Side-chain replacements in a minibinder against PurS

The target was PurS, a subunit of phosphoribosylformylglycinamidine synthase from a Deltaproteobacteria bacterium.

Target sequence: MKRSPSSRNDPDPSAKPTLRVEVRILPHPDLHHPEGETVRRALREFGLEGVEELFVGRLIVFTLQGESVAQARRRVEAICRSFLVNPVMETFTLSIEAVG

Starting binder sequence: SKAALMAKIKGILEELISKSEEELAEEAEKLAEEADKHPAGPSIKYDNYIRYFEGLLSNIPDSMTEAEKERAREVLKRMIELVEARKAEAAAQ

The predicted pose of the binder on its target:
């Protein structure tokens, strides 16, 4: 089945699709999170008094070539568990999409 | 669950508080060796270790005795100091 025309980047027809990977890392919701409490207090000083729970996390975004979505999910998930994310203190979610 | 998570943290801290100063320094050295091997740069791994110990410090289980809690605070602060010192040494190279 034919694909839609490529973007204005005129990619080489032999090039493989690029994946966009987003890793969203948050403190484990059941744990005390002092940074979140500090930011919550600051927001109350600015008048935003309805904040109940606030978590401060990290977002890691990159592009990846040469992998299927399934391959990328397995490899990036392993890297998160061994390197990017603390498995005791943090949780993560992983989004992987083809860009084009 | 929260109960399972706190039990895991308690187990980690019980092992950590049993260590002598020499054993803590050895542990920090092992962590530093692992961080320094990382090809993307050691600061990421050092920061992960520091964040890990800070998280434990903020989540010492209520089920531990007061003596154990105080020892845990001492040991966790010590590990943070040791890892920060190694991070600073790595950055100076």
């Amino acid at each position: 089945m034919k694909r839609s025309p490529s973007s204005r980047n005129d990619p080489d027809p032999s090039a493989k699709p690029t994946l966009r990977v987003e890793v969203r890392i948050l403190p484990h919701p059941d744990l005390h999170h002092p940074e979140g409490e500090t930011v919550r207090r600051a927001l109350r000083e600015f008048g935003l008094e309805g904040v109940e729970e606030l978590f401060v996390g990290r977002l890691i975004v990159f592009t990846l070539q040469g992998e299927s979505v399934a391959q990328a999910r397995r490899r990036v998930e392993a890297i998160c568990r061994s390197f990017l994310v603390n498995p005791v203190m943090e949780t993560f979610t992983l989004s992987i999409e083809a860009v084009g | 669950s929260k109960a399972a998570l706190m039990a895991k943290i308690k187990g980690i801290l019980e092992e950590l508080i049993s260590k002598s100063e020499e054993e803590l320094a050895e542990e920090a050295e092992k962590l530093a060796e692992e961080a320094d091997k990382h090809p993307a740069g050691p600061s990421i791994k050092y920061d992960n270790y520091i964040r890990y110990f800070e998280g434990l410090l903020s989540n010492i289980p209520d089920s531990m005795t007061e003596a154990e809690k105080e020892r845990a605070r001492e040991v966790l602060k010590r590990m943070i100091e040791l890892v920060e010192a190694r991070k600073a040494e790595a950055a100076a190279q």

Every structure here was predicted, and every verdict on binding was computed from those structures rather than measured.

The first mutant was I9R/I44A/R51N. Binder Ile9 had grazed target Leu31 and Val88, Ile44 had rested on target Phe83, and Arg51 had formed a salt bridge with target Glu90 while lying against Arg58. The combination was expected to hurt binding badly, and the starting binder remained the working design. No reliable complex emerged, so the lost ion pair and the lost nonpolar surface were both possible causes.

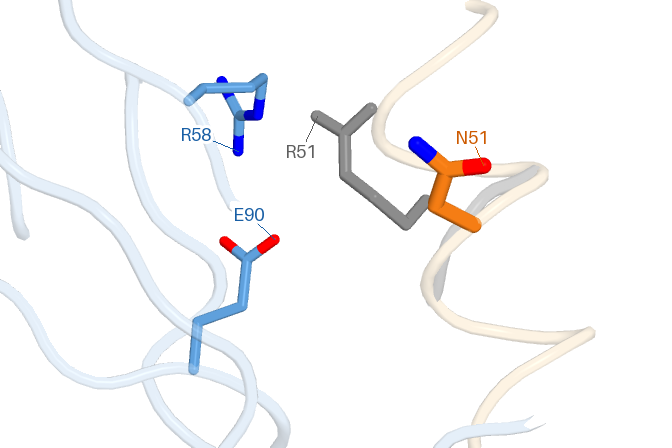
R51N near target Arg58 and Glu90, with the mutant overlaid on the earlier pose, the old side chain gray, the new one orange and target residues blue. Each close-up shows one of several predicted models, with close polar atoms joined by dashes; a bond that most other predictions lack is treated as absent in the text.

In K2E/N48W/Y52A, binder Lys2 had touched target Asp30, Asn48 had hydrogen-bonded to the backbone of target Phe83, and Tyr52 had leaned on target Asn86. These replacements were expected to hurt and were dropped. The mutant's placement was uncertain, but charge repulsion, crowding by tryptophan or loss of the tyrosine ring could each have contributed.

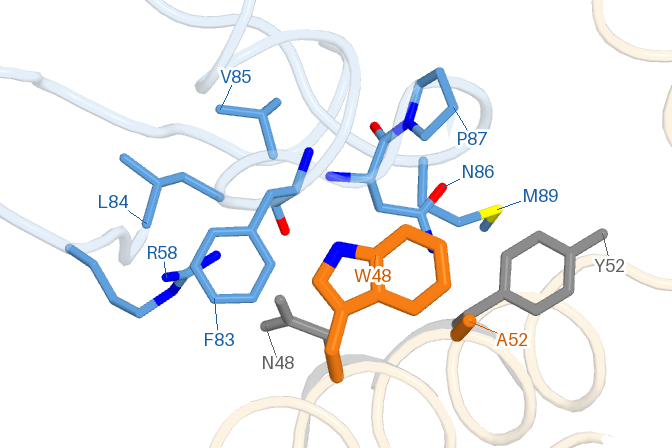
N48W and Y52A beside target Phe83, Asn86 and Met89.

N59L altered a binder loop residue that lay against target Leu31 and His32 and hydrogen-bonded to the His32 backbone. Alone, it was expected to hurt severely, and it was rejected. Although no dependable pose resulted, leucine resembles asparagine in size and lacks its amide, suggesting that the polar group mattered.

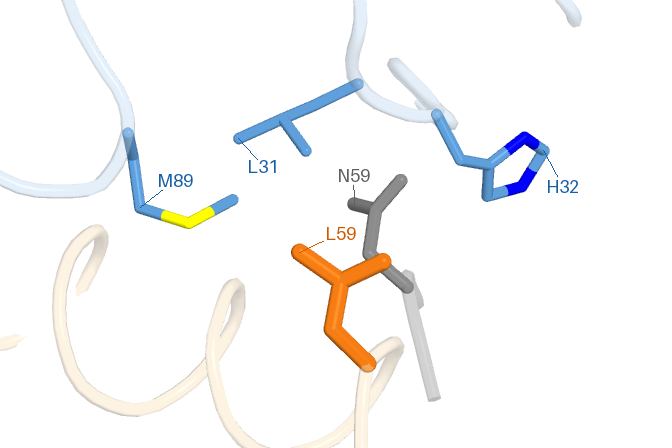
N59L with target Leu31, His32 and Met89.

D36N/I44Y paired a replacement at binder Asp36, which had no consistent target contact, with one at Ile44, beside target Phe83. The pair was expected to help and became the working design. Asn36 still made no steady contact, whereas Tyr44 packed against target Phe83 and Leu84 and hydrogen-bonded to Arg58 and the Leu84 backbone. Binder Arg51 lost its salt bridge in this model. A ring with a polar tip plausibly suited this mixed surface, though neither replacement was tested alone.

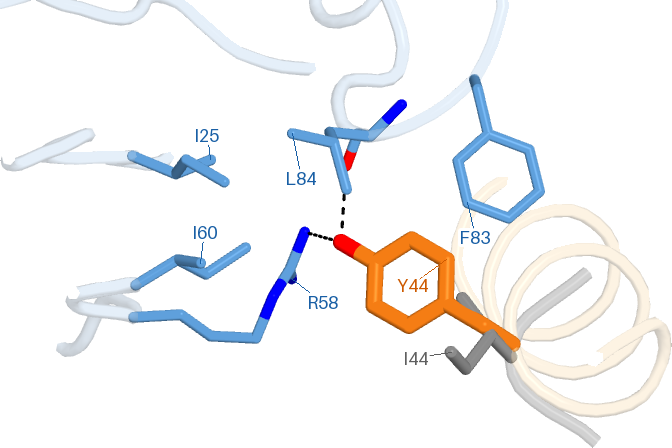
I44Y among target Arg58, Phe83 and Leu84.

Y44E/Y52K/L56E put charges at three positions on the binder's third helix. Tyr44 had made the contacts just described, Tyr52 had covered target Asn86, Val88 and Met89, and Leu56 had touched Met89. Expected to hurt greatly, the mutant was discarded. Glu44 formed a salt bridge with target Arg58 but lost Leu84, Lys52 kept only Asn86, and Glu56 sat against nonpolar Met89. The new ion pair apparently could not repay the lost hydrophobic packing.

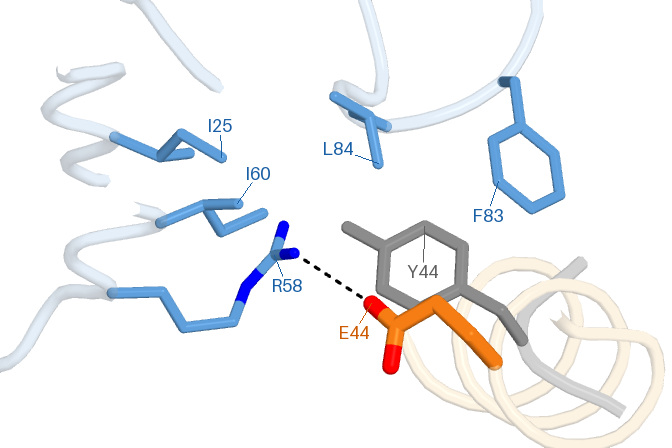
Y44E with target Arg58, Phe83 and Leu84.

M6L changed a residue on the binder's first helix that only brushed target Leu31. This replacement was expected to help, and it joined the working design. Leu6 made equally little contact, but binder Ile9 now packed against Leu31, and Asn48 gained a hydrogen bond to the backbone of target Leu84. The benefit may have been indirect, through better seating of the helices.

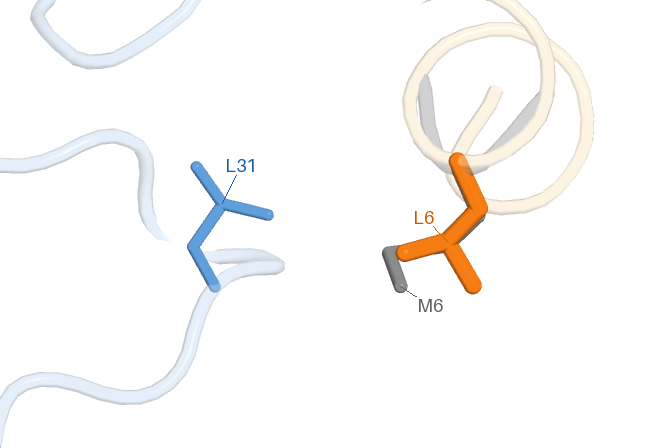
M6L beside target Leu31.

Next came L5S/I9M, where binder Leu5 had lain on target His28 and Leu31, and Ile9 on Leu31 and Val88. The pair was expected to hurt heavily and was not kept. The complex could not be modelled with confidence. Exchanging branched aliphatic groups for a small polar one and a flexible one may have loosened this hydrophobic cluster.

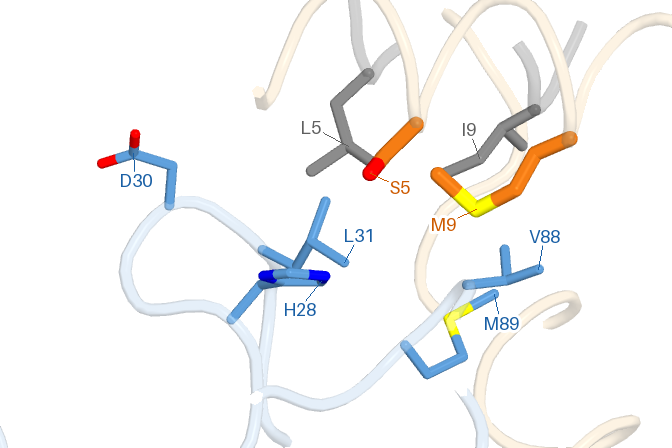
L5S and I9M near target His28, Leu31 and Val88.

In K8E/P42A/L56M, binder Lys8 had barely reached target Val88, Pro42 had made no steady contact, and Leu56 had rested on target Met89. Together the replacements were expected to help, and all three were carried forward. Glu8 packed against Val88, and Met56 stayed on Met89, now joined by binder Ile9. Binder His38 and Arg51 lost their packing against target Phe83 and Arg58, respectively. Closer coverage of Val88 and Met89 could explain the gain, as could a steadier helix around Ala42, which remained without target contacts.

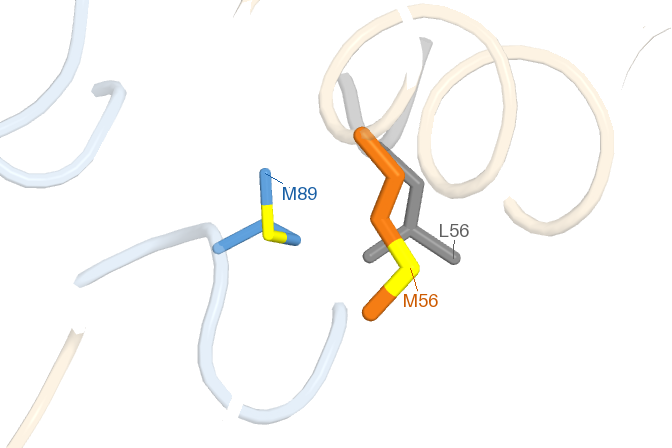
L56M against target Met89.

M56L reversed one of those replacements, at the binder residue touching target Met89. It was expected to make little difference, so the working design kept methionine. Leucine packed against Met89 too. Either nonpolar side chain seemed adequate, which pointed to K8E, P42A or both as the source of the preceding gain.

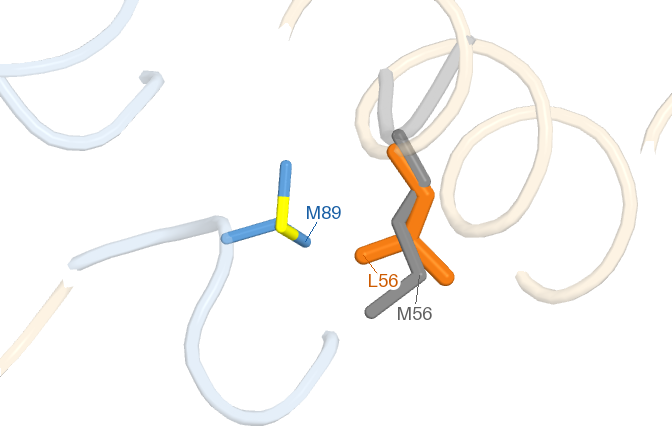
M56L against target Met89.

G41E/N48S/R51E involved binder Gly41, which skimmed target Phe83; Asn48, which hydrogen-bonded to the target's Phe83 and Leu84 backbone and, through its own backbone, to Asn86; and Arg51, by now paired with target Glu90 again. This mutant was expected to hurt a great deal and was set aside. It gave no trustworthy pose. Serine may have been too short for the asparagine's bonds, and Glu51 would have faced a like charge in Glu90.

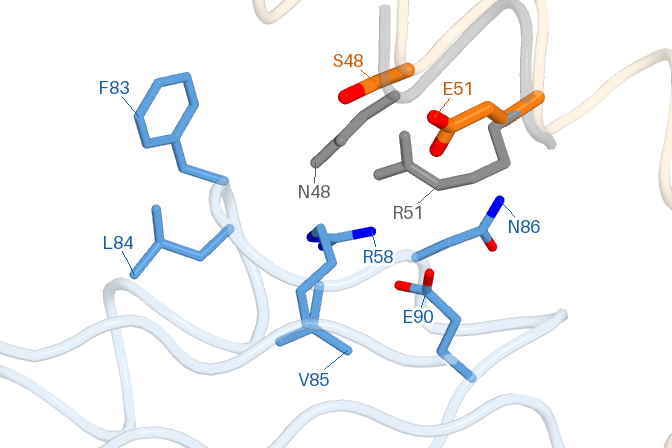
R51E and N48S near target Arg58, Phe83, Leu84 and Glu90.

L5W/N48H/G55M enlarged three binder residues: Leu5, on target His28, Leu31 and Val88; Asn48, bonded to the target's Phe83 to Asn86 stretch; and Gly55, just touching target Met89. The added bulk was expected to hurt markedly, and the working design stood. With no credible complex to inspect, crowding was a reasonable guess but could not be assigned to one site.

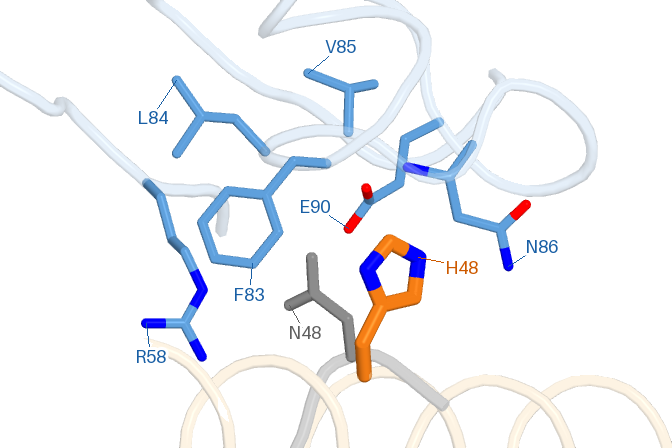
N48H beside target Phe83, Leu84 and Asn86.

In L6H/Y52D, binder Leu6 had grazed target Leu31, and Tyr52 had spanned target Asn86 and Met89. A large loss was predicted: the pair was expected to hurt and was abandoned. Yet Asp52 kept both neighbours, and His6 lightly touched target Asp30 and Leu31. The contacts alone did not explain the result, although burying a carboxylate beside methionine would probably be costly.

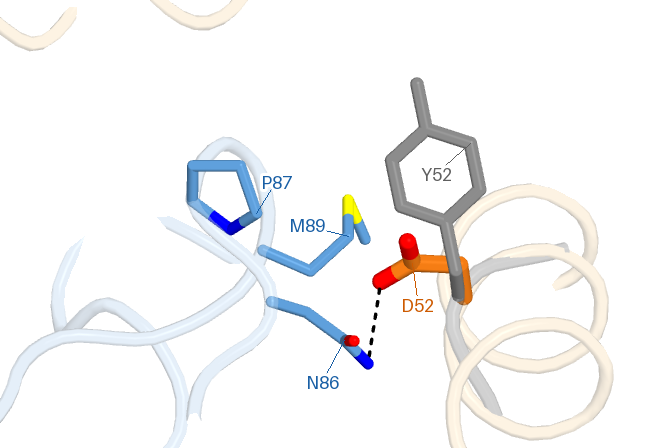
Y52D with target Asn86, Pro87 and Met89.

Y52T changed only the binder tyrosine lying across target Asn86 and Met89. It was expected to hurt sharply, so tyrosine stayed. Thr52 touched and hydrogen-bonded to Asn86 but no longer reached Met89. Binder Leu5 and Glu8 also lost target Val88, and Asn48 lost its bond to target Leu84. The broad ring probably supported neighbouring contacts, consistent with the poorer predictions for mutants carrying alanine, lysine or aspartate here.

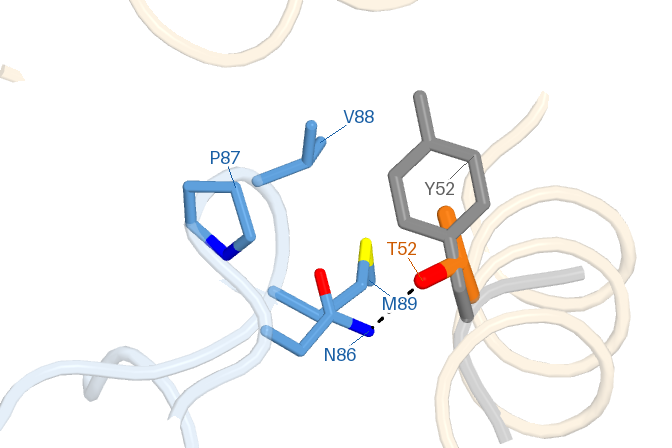
Y52T near target Asn86, Val88 and Met89.

K2R/L5A/K45Y replaced binder Lys2, beside target Asp30; Leu5, on target His28, Leu31 and Val88; and Lys45, which touched target Phe83 and hydrogen-bonded to the Ser82 backbone. The set was expected to hurt substantially and was not adopted. Arg2 gained hydrogen bonds to Asp30, but Ala5 lost Val88 and Tyr45 lost Ser82. Binder Asn48 also lost its bonds to target Leu84 and Asn86, and Tyr52 shifted from Met89 to Val88. These losses seemingly outweighed the gains at the edge.

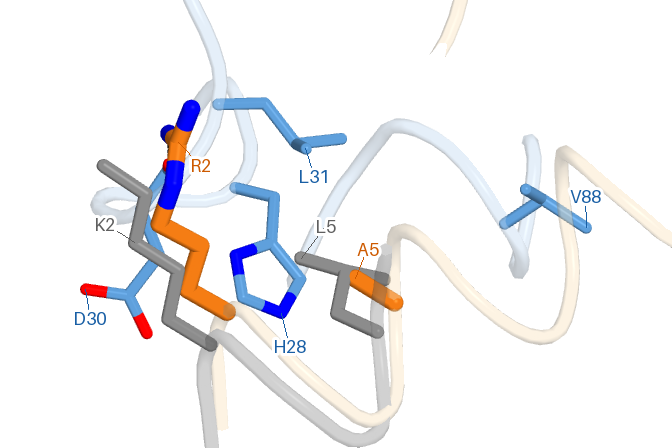
L5A and K2R near target His28, Asp30, Leu31 and Val88.

G41N/N59E altered two binder loop residues, Gly41 near target Phe83 and Asn59 against target Leu31 and His32. The mutant was expected to hurt badly and was rejected. Its pose was unreliable. Like leucine, glutamate at position 59 could not donate a side-chain hydrogen bond to the His32 backbone, though losing the glycine may also have mattered.

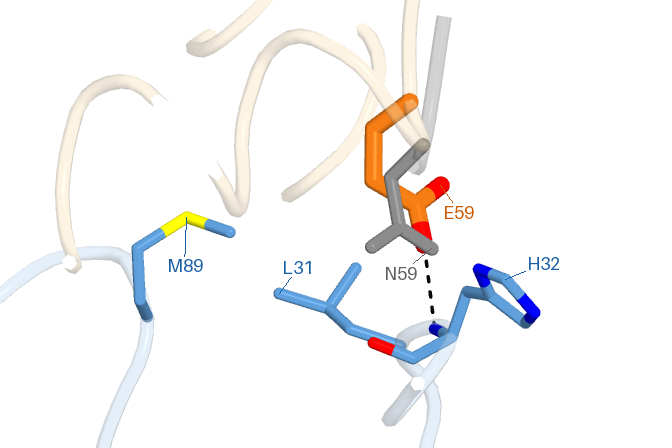
N59E with target Leu31, His32 and Met89.

L5S was then made alone, removing the binder leucine that covered target His28, Leu31 and Val88. It too was expected to hurt greatly, leaving the working design unchanged. Ser5 hydrogen-bonded to His28 but gave up the packing, while binder Tyr52 left target Asn86 for Val88 and Met56 lost target Met89. Leucine appeared to anchor this side of the interface, with a fit that neither smaller residues nor tryptophan seemed to reproduce.

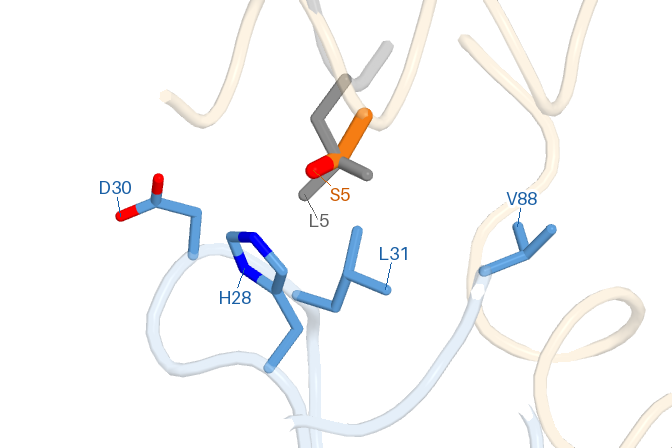
L5S near target His28, Leu31 and Val88.

The best design overall was M6L/K8E/D36N/P42A/I44Y/L56M. It had a confidently modelled interface and was predicted to bind far better than the starting binder.

Final binder sequence: SKAALLAEIKGILEELISKSEEELAEEAEKLAEEANKHPAGASYKYDNYIRYFEGMLSNIPDSMTEAEKERAREVLKRMIELVEARKAEAAAQ

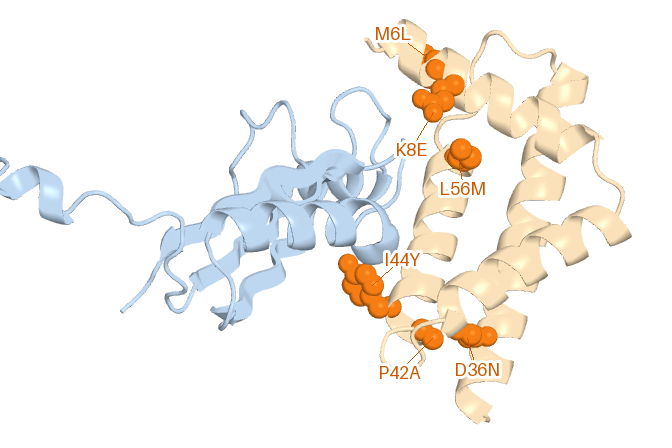
The final complex, with the target pale blue, the binder pale orange and side chains that differ from the start as orange spheres.

The predictions favored nonpolar coverage of target Leu31, Val88 and Met89, supplied by binder Leu5, Ile9, Tyr52 and either leucine or methionine at 56. They also favored tyrosine at binder position 44, against target Phe83 and Leu84. Around this packing, the preferred polar groups mostly engaged target backbone: Lys45 at Ser82, Asn48 at Phe83 and Leu84, and Asn59 at His32. Binder Arg51 paired with target Glu90.

The clearest evidence, from single replacements, supported keeping Leu5, Tyr52 and Asn59 and preferring leucine to methionine at 6, whereas support for Tyr44, Lys45, Asn48 and Arg51 came from combined mutants. The predictions disfavored shrinking the hydrophobic anchors, adding bulk at binder positions 5, 48 and 55 together, and trading broad packing for an isolated hydrogen bond or salt bridge.